Engineering a minibinder against an archaeal PadR-like transcriptional regulator

The target was an archaeal transcriptional regulator of the PadR-like family.

Target sequence: MVELLKCTNKKGKKLGLITIYIFHTLKKKPKSGYEILSEIRQKCGNEWSPSKGTIYPLLKQLEQEQLIRIKNVGPRSKNIFELSPKGRRLLLSMCKEKKELKERFSYFRNLFADILGQEKMDIFNLILEIKETSITKSKKGEVKRILQNCLSKLKKIE

Starting binder sequence: NSSSFSREELLEIIQSLMSELSELLRKIKKAKESGDEDVEELKEEFMVVFEKAYDALNEYDEFN

Folding the sequences together gives this model.
């Protein structure tokens, strides 16, 4: 397993997510480090995206671990990377694990809905989704006001 | 903070929580069949564990 996927600090988690992106984008087609960096910057903005001093050592590390490899040398002597067979197997394994976990979770949700009753389960699921959405939004003040208003209205229900 | 867990740690946490959910469902089924008054307490425990699994699965999604 790639060591970056095991990191628990904020910088290490970010590098792990970038590593996952590299696997997915190279699965689609071979690309240079510059193309990968440009895609990350376009999708995630410059603030979140890695620098050249971060992305190129990461690509070298992934190559040394045989998760990606150099397919050929493109224009201006830039390396063109591709996902290796080992990298493909790792990515497929991770996707299969995710799918299996989601299916198992859905199974428990369905069984508990039979026990709890669908109406109560719908309310429970909505509460879970509200929590997840609220935590992920950057405008915490606005989120708080919305939730306070919602709580006030709920308290008025007999 | 959810950012403190690695992908492998989250997978282990999720699997443990799912084992707990499976055991709780077994206990709930048994309590319902025997008319045991504990069934509501077991349902509440299931909801707590289910929420923990939901949170862990959402964090795990970030790695995939």
């Amino acid at each position: 397993m790639v060591e970056l996927l095991k990191c628990t600090n904020k910088k290490g988690k970010k590098l792990g997510l970038i590593t996952i992106y590299i696997f997915h984008t190279l699965k689609k087609k071979p690309k240079s480090g510059y193309e990968i960096l440009s895609e990350i910057r376009q999708k995630c903005g410059n603030e979140w995206s890695p620098s050249k001093g971060t992305i190129y050592p990461l690509l070298k590390q992934l190559e040394q671990e045989q998760l990606i490899r150099i397919k050929n040398v493109g224009p201006r002597s830039k390396n063109i990377f591709e996902l290796s067979p080992k990298g493909r197997r790792l990515l497929l394994s991770m996707c299969k694990e995710k799918k299996e976990l989601k299916e198992r979770f859905s199974y428990f949700r369905n069984l508990f809905a039979d026990i709890l009753g669908q109406e109560k389960m719908d309310i429970f699921n909505l509460i879970l989704e509200i929590k997840e959405t609220s935590i992920t939004k950057s405008k915490k003040g606005e989120v708080k006001r919305i939730l306070q208003n919602c709580l006030s209205k709920l308290k008025k229900i007999e | 903070n959810s950012s403190s867990f690695s992908r492998e740690e989250l997978l282990e946490i999720i699997q443990s929580l799912m084992s707990e959910l499976s055991e709780l469902l077994r206990k709930i089924k048994k309590a319902k069949e025997s008319g045991d008054e504990d069934v509501e307490e077991l349902k509440e425990e299931f909801m707590v564990v289910f929420e923990k699994a939901y949170d862990a699965l959402n964090e795990y999604d970030e790695f995939n």

All structures and binding effects described here were predicted, and experiments might show otherwise.

The first variant changed the binder's E to Y at position 8 and F to I at position 50. E8 had touched target K6, while F50 lay among target F105, F108, R109, F124 and L128. The pair was predicted to be severely damaging. No reliable binding pose emerged, so neither substitution could be singled out, and the starting design remained the current lead.

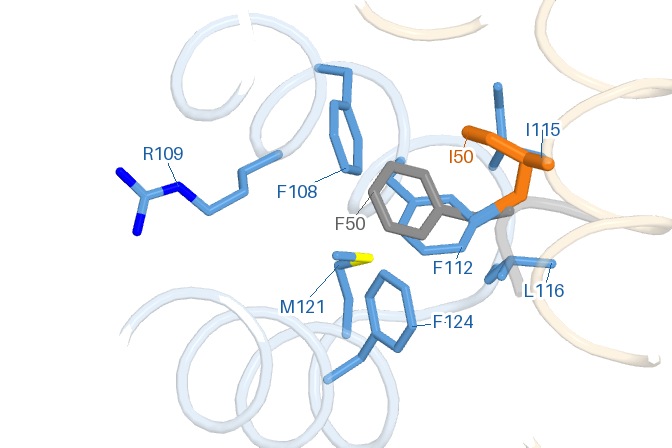
F to I at position 50 near target F108, R109 and F124, with the old side chain gray, the new one orange and target residues blue. These views use one predicted model apiece and draw its polar contacts as dashes; the description keeps to bonds found in a majority of the models.

The next variant combined E to K at position 8, beside target K6, with L to K at position 25, where leucine had rested against target F108 and L111. This was expected to hurt greatly. The binder could not be placed with confidence, possibly because a charge had entered a nonpolar patch.

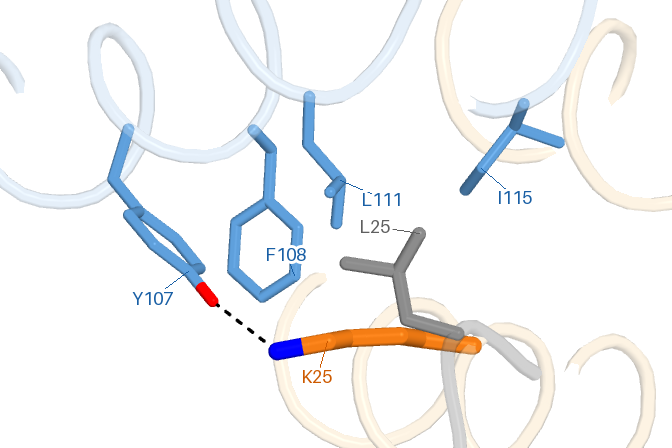
L to K at position 25, with target F108 and L111.

Three substitutions followed: L to K at position 21, K to Y at position 43 and N to Q at position 58. The original residues had met target F108, I115 and, marginally, E132, respectively. The set was predicted to destabilize the complex strongly and gave no dependable pose. Lysine beside an aromatic patch was one plausible cause.

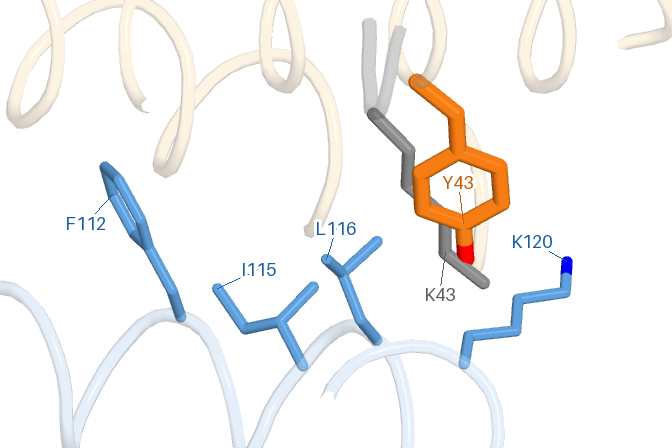
K to Y at position 43, with target F112, I115 and L116.

In the binder's first helix, S to G at position 22 removed a small polar side chain lying against target F108. The substitution was predicted to be advantageous and entered the current lead. Glycine only grazed that ring, while binder L25 gained target F112 and binder L57 lost target K102. Removing the hydroxyl may have let the helix settle better against the nonpolar surface.

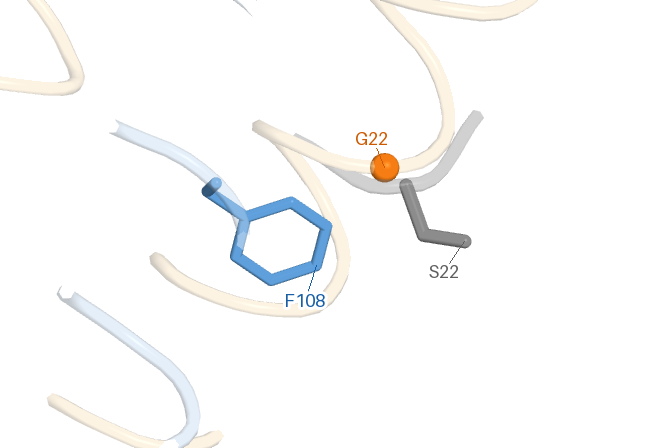
S to G at position 22, with target F108.

Q to L at position 15 replaced a glutamine that only brushed target L101 and R104. A large destabilization of the complex was predicted, with no trustworthy pose. The glutamine's sparse contacts did not explain so large an effect.

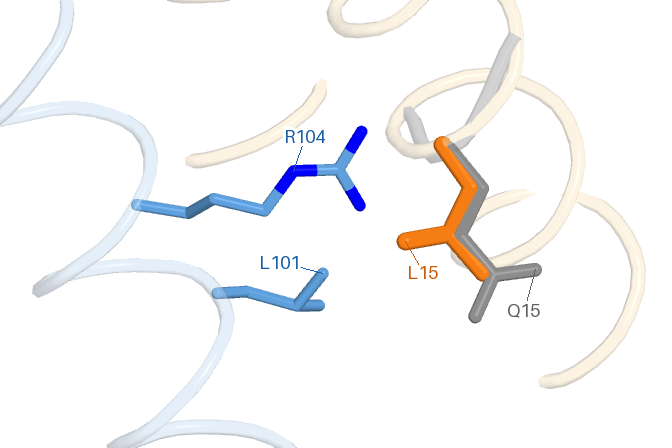
Q to L at position 15, overlaid on the earlier design's pose, with target L101 and R104.

Another variant made F to V at both positions 50 and 63. Binder F50 had contacted target F105, R109, M121, F124 and L128, and binder F63 had contacted target K13 and L17. These substitutions were expected to hurt badly, and the binder's placement became uncertain. Valine was probably too small to replace a ring at one or both sites, and it also suits helices poorly.

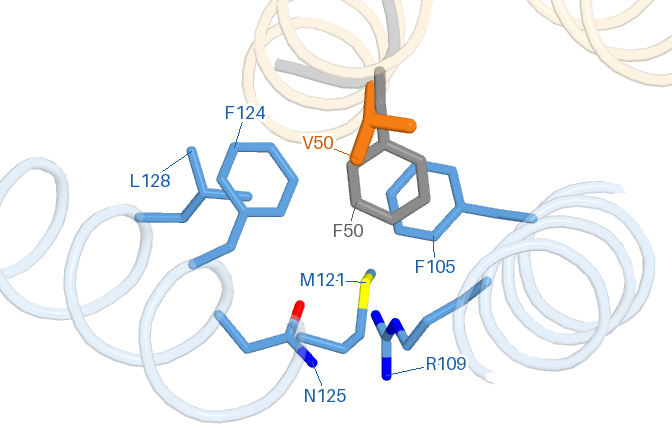
F to V at position 50, overlaid on the earlier design's pose, with target F105, F124 and L128.

D to S at position 55 came with N to S at position 64. The aspartate had formed a salt bridge with target K131 but sat near the like-charged target E132, and the terminal asparagine had leaned on target K98. Predicted to stabilize the complex, both substitutions were carried forward. Binder S55 hydrogen-bonded to target E132, while binder S64 kept the lysine contact and made a backbone hydrogen bond to target H24. Relief of repulsion may have outweighed the lost salt bridge, though either substitution could have contributed.

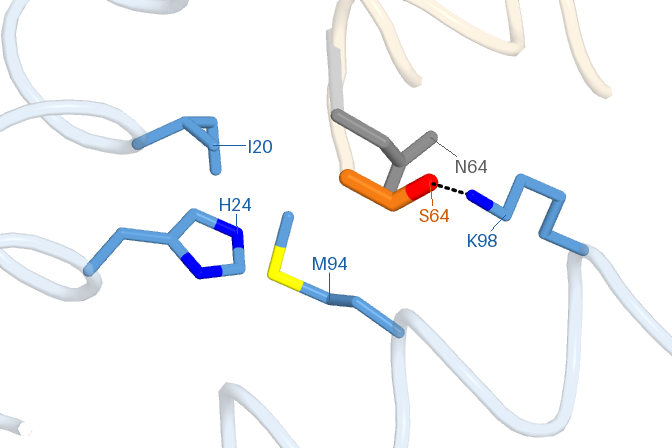
N to S at position 64, with target H24 and K98.

At the binder's other end, a variant introduced N to S at position 1, S to D at position 4 and R to Y at position 7. N1 had no steady partner, S4 had touched target N9, and R7 had touched target M94 and paired with target E97. The combination was expected to help and became the current lead. Binder S1 remained free, D4 met target K10, and Y7 lay against target L5 and M94, with a backbone-to-backbone hydrogen bond to the leucine. Better anchoring of this end perhaps offset losses elsewhere, including the hydrogen bond from binder Y60 to target E97.

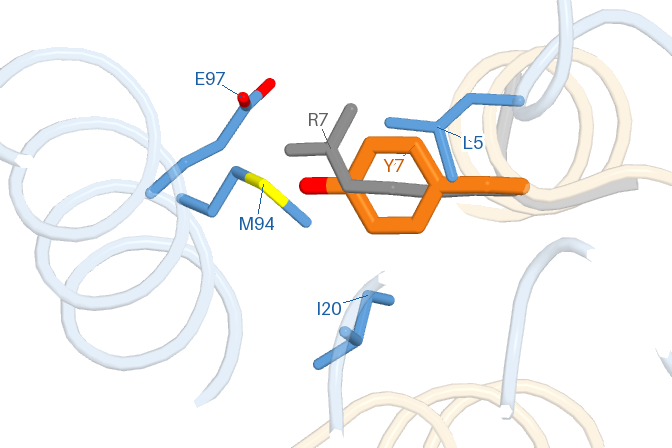
R to Y at position 7, with target L5, M94 and E97.

M to Y at position 18 was paired with D to S at position 61. The methionine had rested on target R104, F105 and F108, and the aspartate had formed salt bridges with target K98 and K102. The pair was predicted to be tolerated without benefit and was not kept. Tyrosine preserved the packing and hydrogen-bonded to the backbone of target L101, whereas serine lost both salt bridges. Gain and loss may have cancelled.

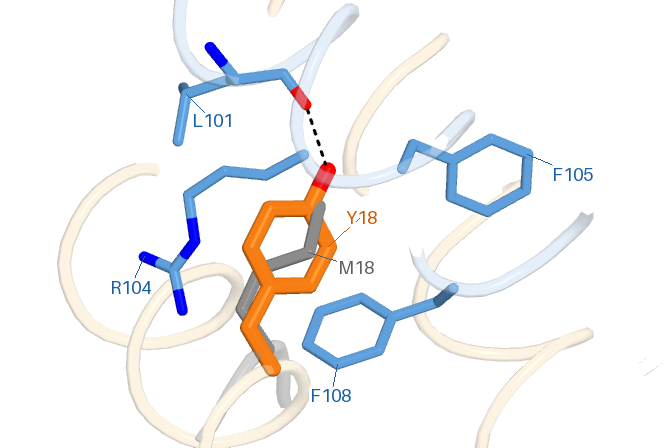
M to Y at position 18, with target L101, R104, F105 and F108.

Next came E to Q at position 8, L to F at position 21 and Y to W at position 54. The glutamate had engaged target L5 and K6, the leucine target F108, and the tyrosine target F105, L128, E129 and E132. Together the substitutions were predicted to be highly damaging, and no convincing pose was found. Crowding by a larger side chain was possible, but the cause remained unresolved.

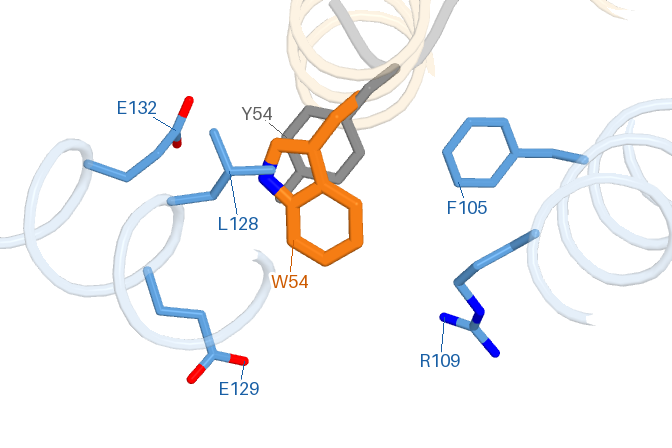
Y to W at position 54, with target F105, L128, E129 and E132.

In the binder's terminal loops, F to K at position 5 accompanied S to W at position 64. F5 had scarcely reached target K13, and S64 had hydrogen-bonded to target K98. This variant was predicted to be advantageous and took over as the current lead. The new lysine stayed peripheral, but the tryptophan nestled among target I20, H24, L91, M94, C95 and K98, and binder Y7 gained target I20. Filling this largely nonpolar pocket was the likelier source of the gain, although the substitutions were not tested separately.

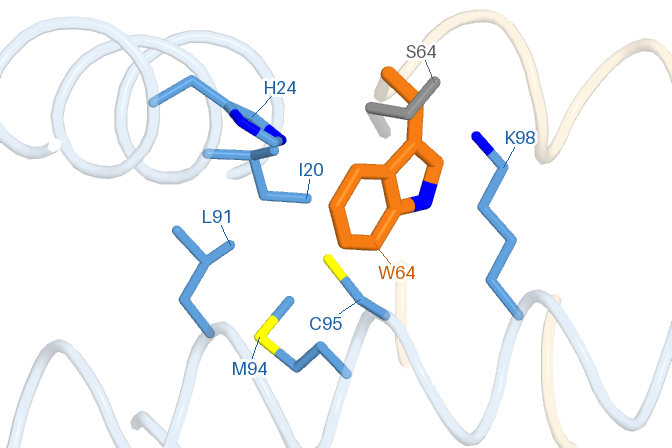
S to W at position 64, with target I20, H24, L91, M94, C95 and K98.

In the second helix, E to K at position 51 reversed the charge of a residue that touched target L128 and formed a salt bridge with target K131. The reversal was expected to hurt. The new lysine found no steady partner, and binder M47 lost target F124, suggesting that the salt bridge had helped seat this helix.

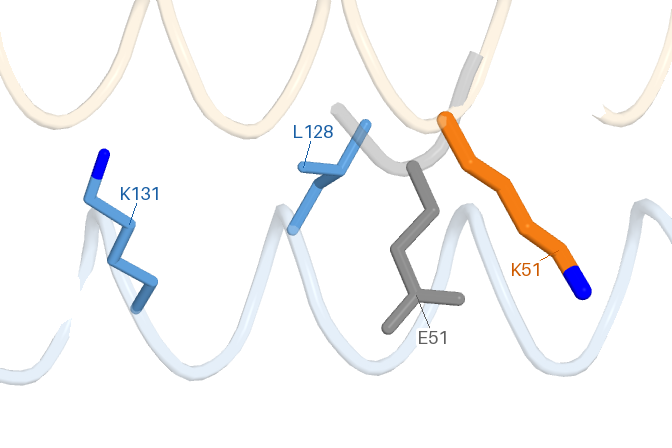
E to K at position 51, with target L128 and K131.

L to K at position 11 was tried with F to M at position 50. The leucine had contacted target E97 and L101, and the phenylalanine target F105, R109, M121, F124 and L128. This variant was predicted to destabilize the complex. Lysine formed a salt bridge with target E97 but left L101, while methionine gained target F108 but left M121 and L128. The new charge pair apparently did not repay the lost nonpolar packing.

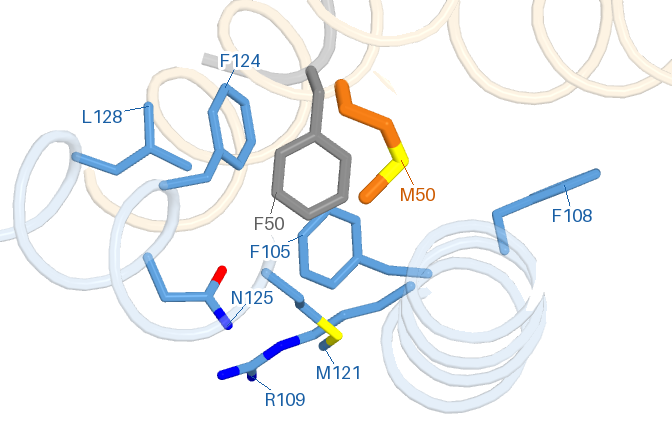
F to M at position 50, with target F105, F108, M121, F124 and L128.

F to Y at position 50 and Y to W at position 54 replaced neighboring binder rings that both lay against target F105 and L128. Binding was expected to be about unchanged, so the current lead stood. Both new rings kept their predecessors' contacts, and binder Y50 added a hydrogen bond to target N125. Aromatic packing seemed to matter more than the exact ring, which also made W54 alone an unlikely cause of the earlier predicted loss.

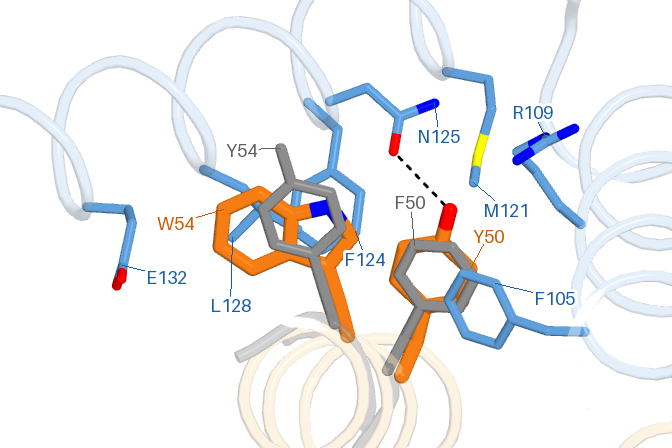
F to Y at position 50 and Y to W at position 54, with target F105, N125 and L128.

F to K at position 46 was combined with N to G at position 58, replacing residues that touched target F112 and E132, respectively. The prediction was of severe damage to binding. Lysine still reached target F112, but glycine hardly met its partner, and binder E8 lost its backbone hydrogen bond to target L5. A charge against an aromatic ring and a flexible glycine within a helix could each have contributed.

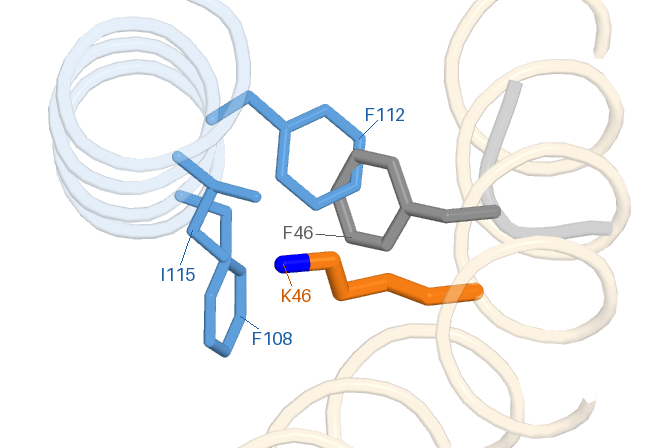
F to K at position 46, with target F108, F112 and I115.

E to Y at position 51 was joined by N to K at position 58. The glutamate had paired with target K131, and the asparagine had touched target E132. These substitutions were expected to hurt. Tyrosine lay against target F124, L128 and K131, and lysine formed a salt bridge with target E132, but binder L25 shifted from target F108 and F112 to I115. As with lysine at position 51, losing the original salt bridge may have unsettled the packing.

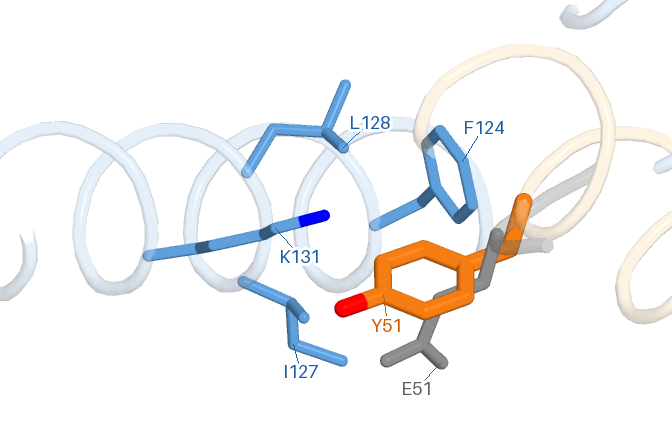
E to Y at position 51, with target F124, L128 and K131.

The best design overall was the variant that added K5 and W64 to the binder's previously retained S1, D4, Y7, G22 and S55. It had a confidently modelled interface and was predicted to bind far better than the start.

Final binder sequence: SSSDKSYEELLEIIQSLMSELGELLRKIKKAKESGDEDVEELKEEFMVVFEKAYSALNEYDEFW

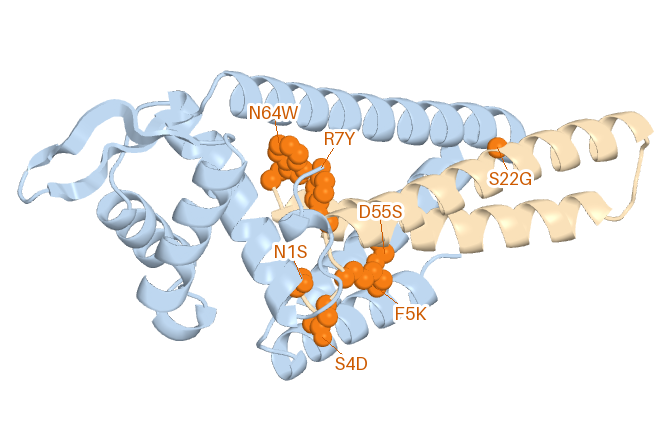
The final complex, with the target pale blue, the binder pale orange and side chains that differ from the start as orange spheres.

The predictions favored a nonpolar binder face, built from L11, M18, L21, L25, F46, M47, F50 and Y54, against target L101, F105, F108, F112, F124 and L128, with aromatic rings at binder positions 50 and 54. They also favored designs with aromatic anchors at binder positions 7 and 64 near target I20 and M94, glycine at 22, glutamate at 51 facing target K131, and a small neutral hydrogen-bonding residue at 55 beside target E132. They disfavored leucine at binder position 15, replacement of the glutamate at 51, and variants carrying a nonaromatic residue at 50 or lysine at 11, 21, 25 or 46, although those last two patterns came only from combined substitutions.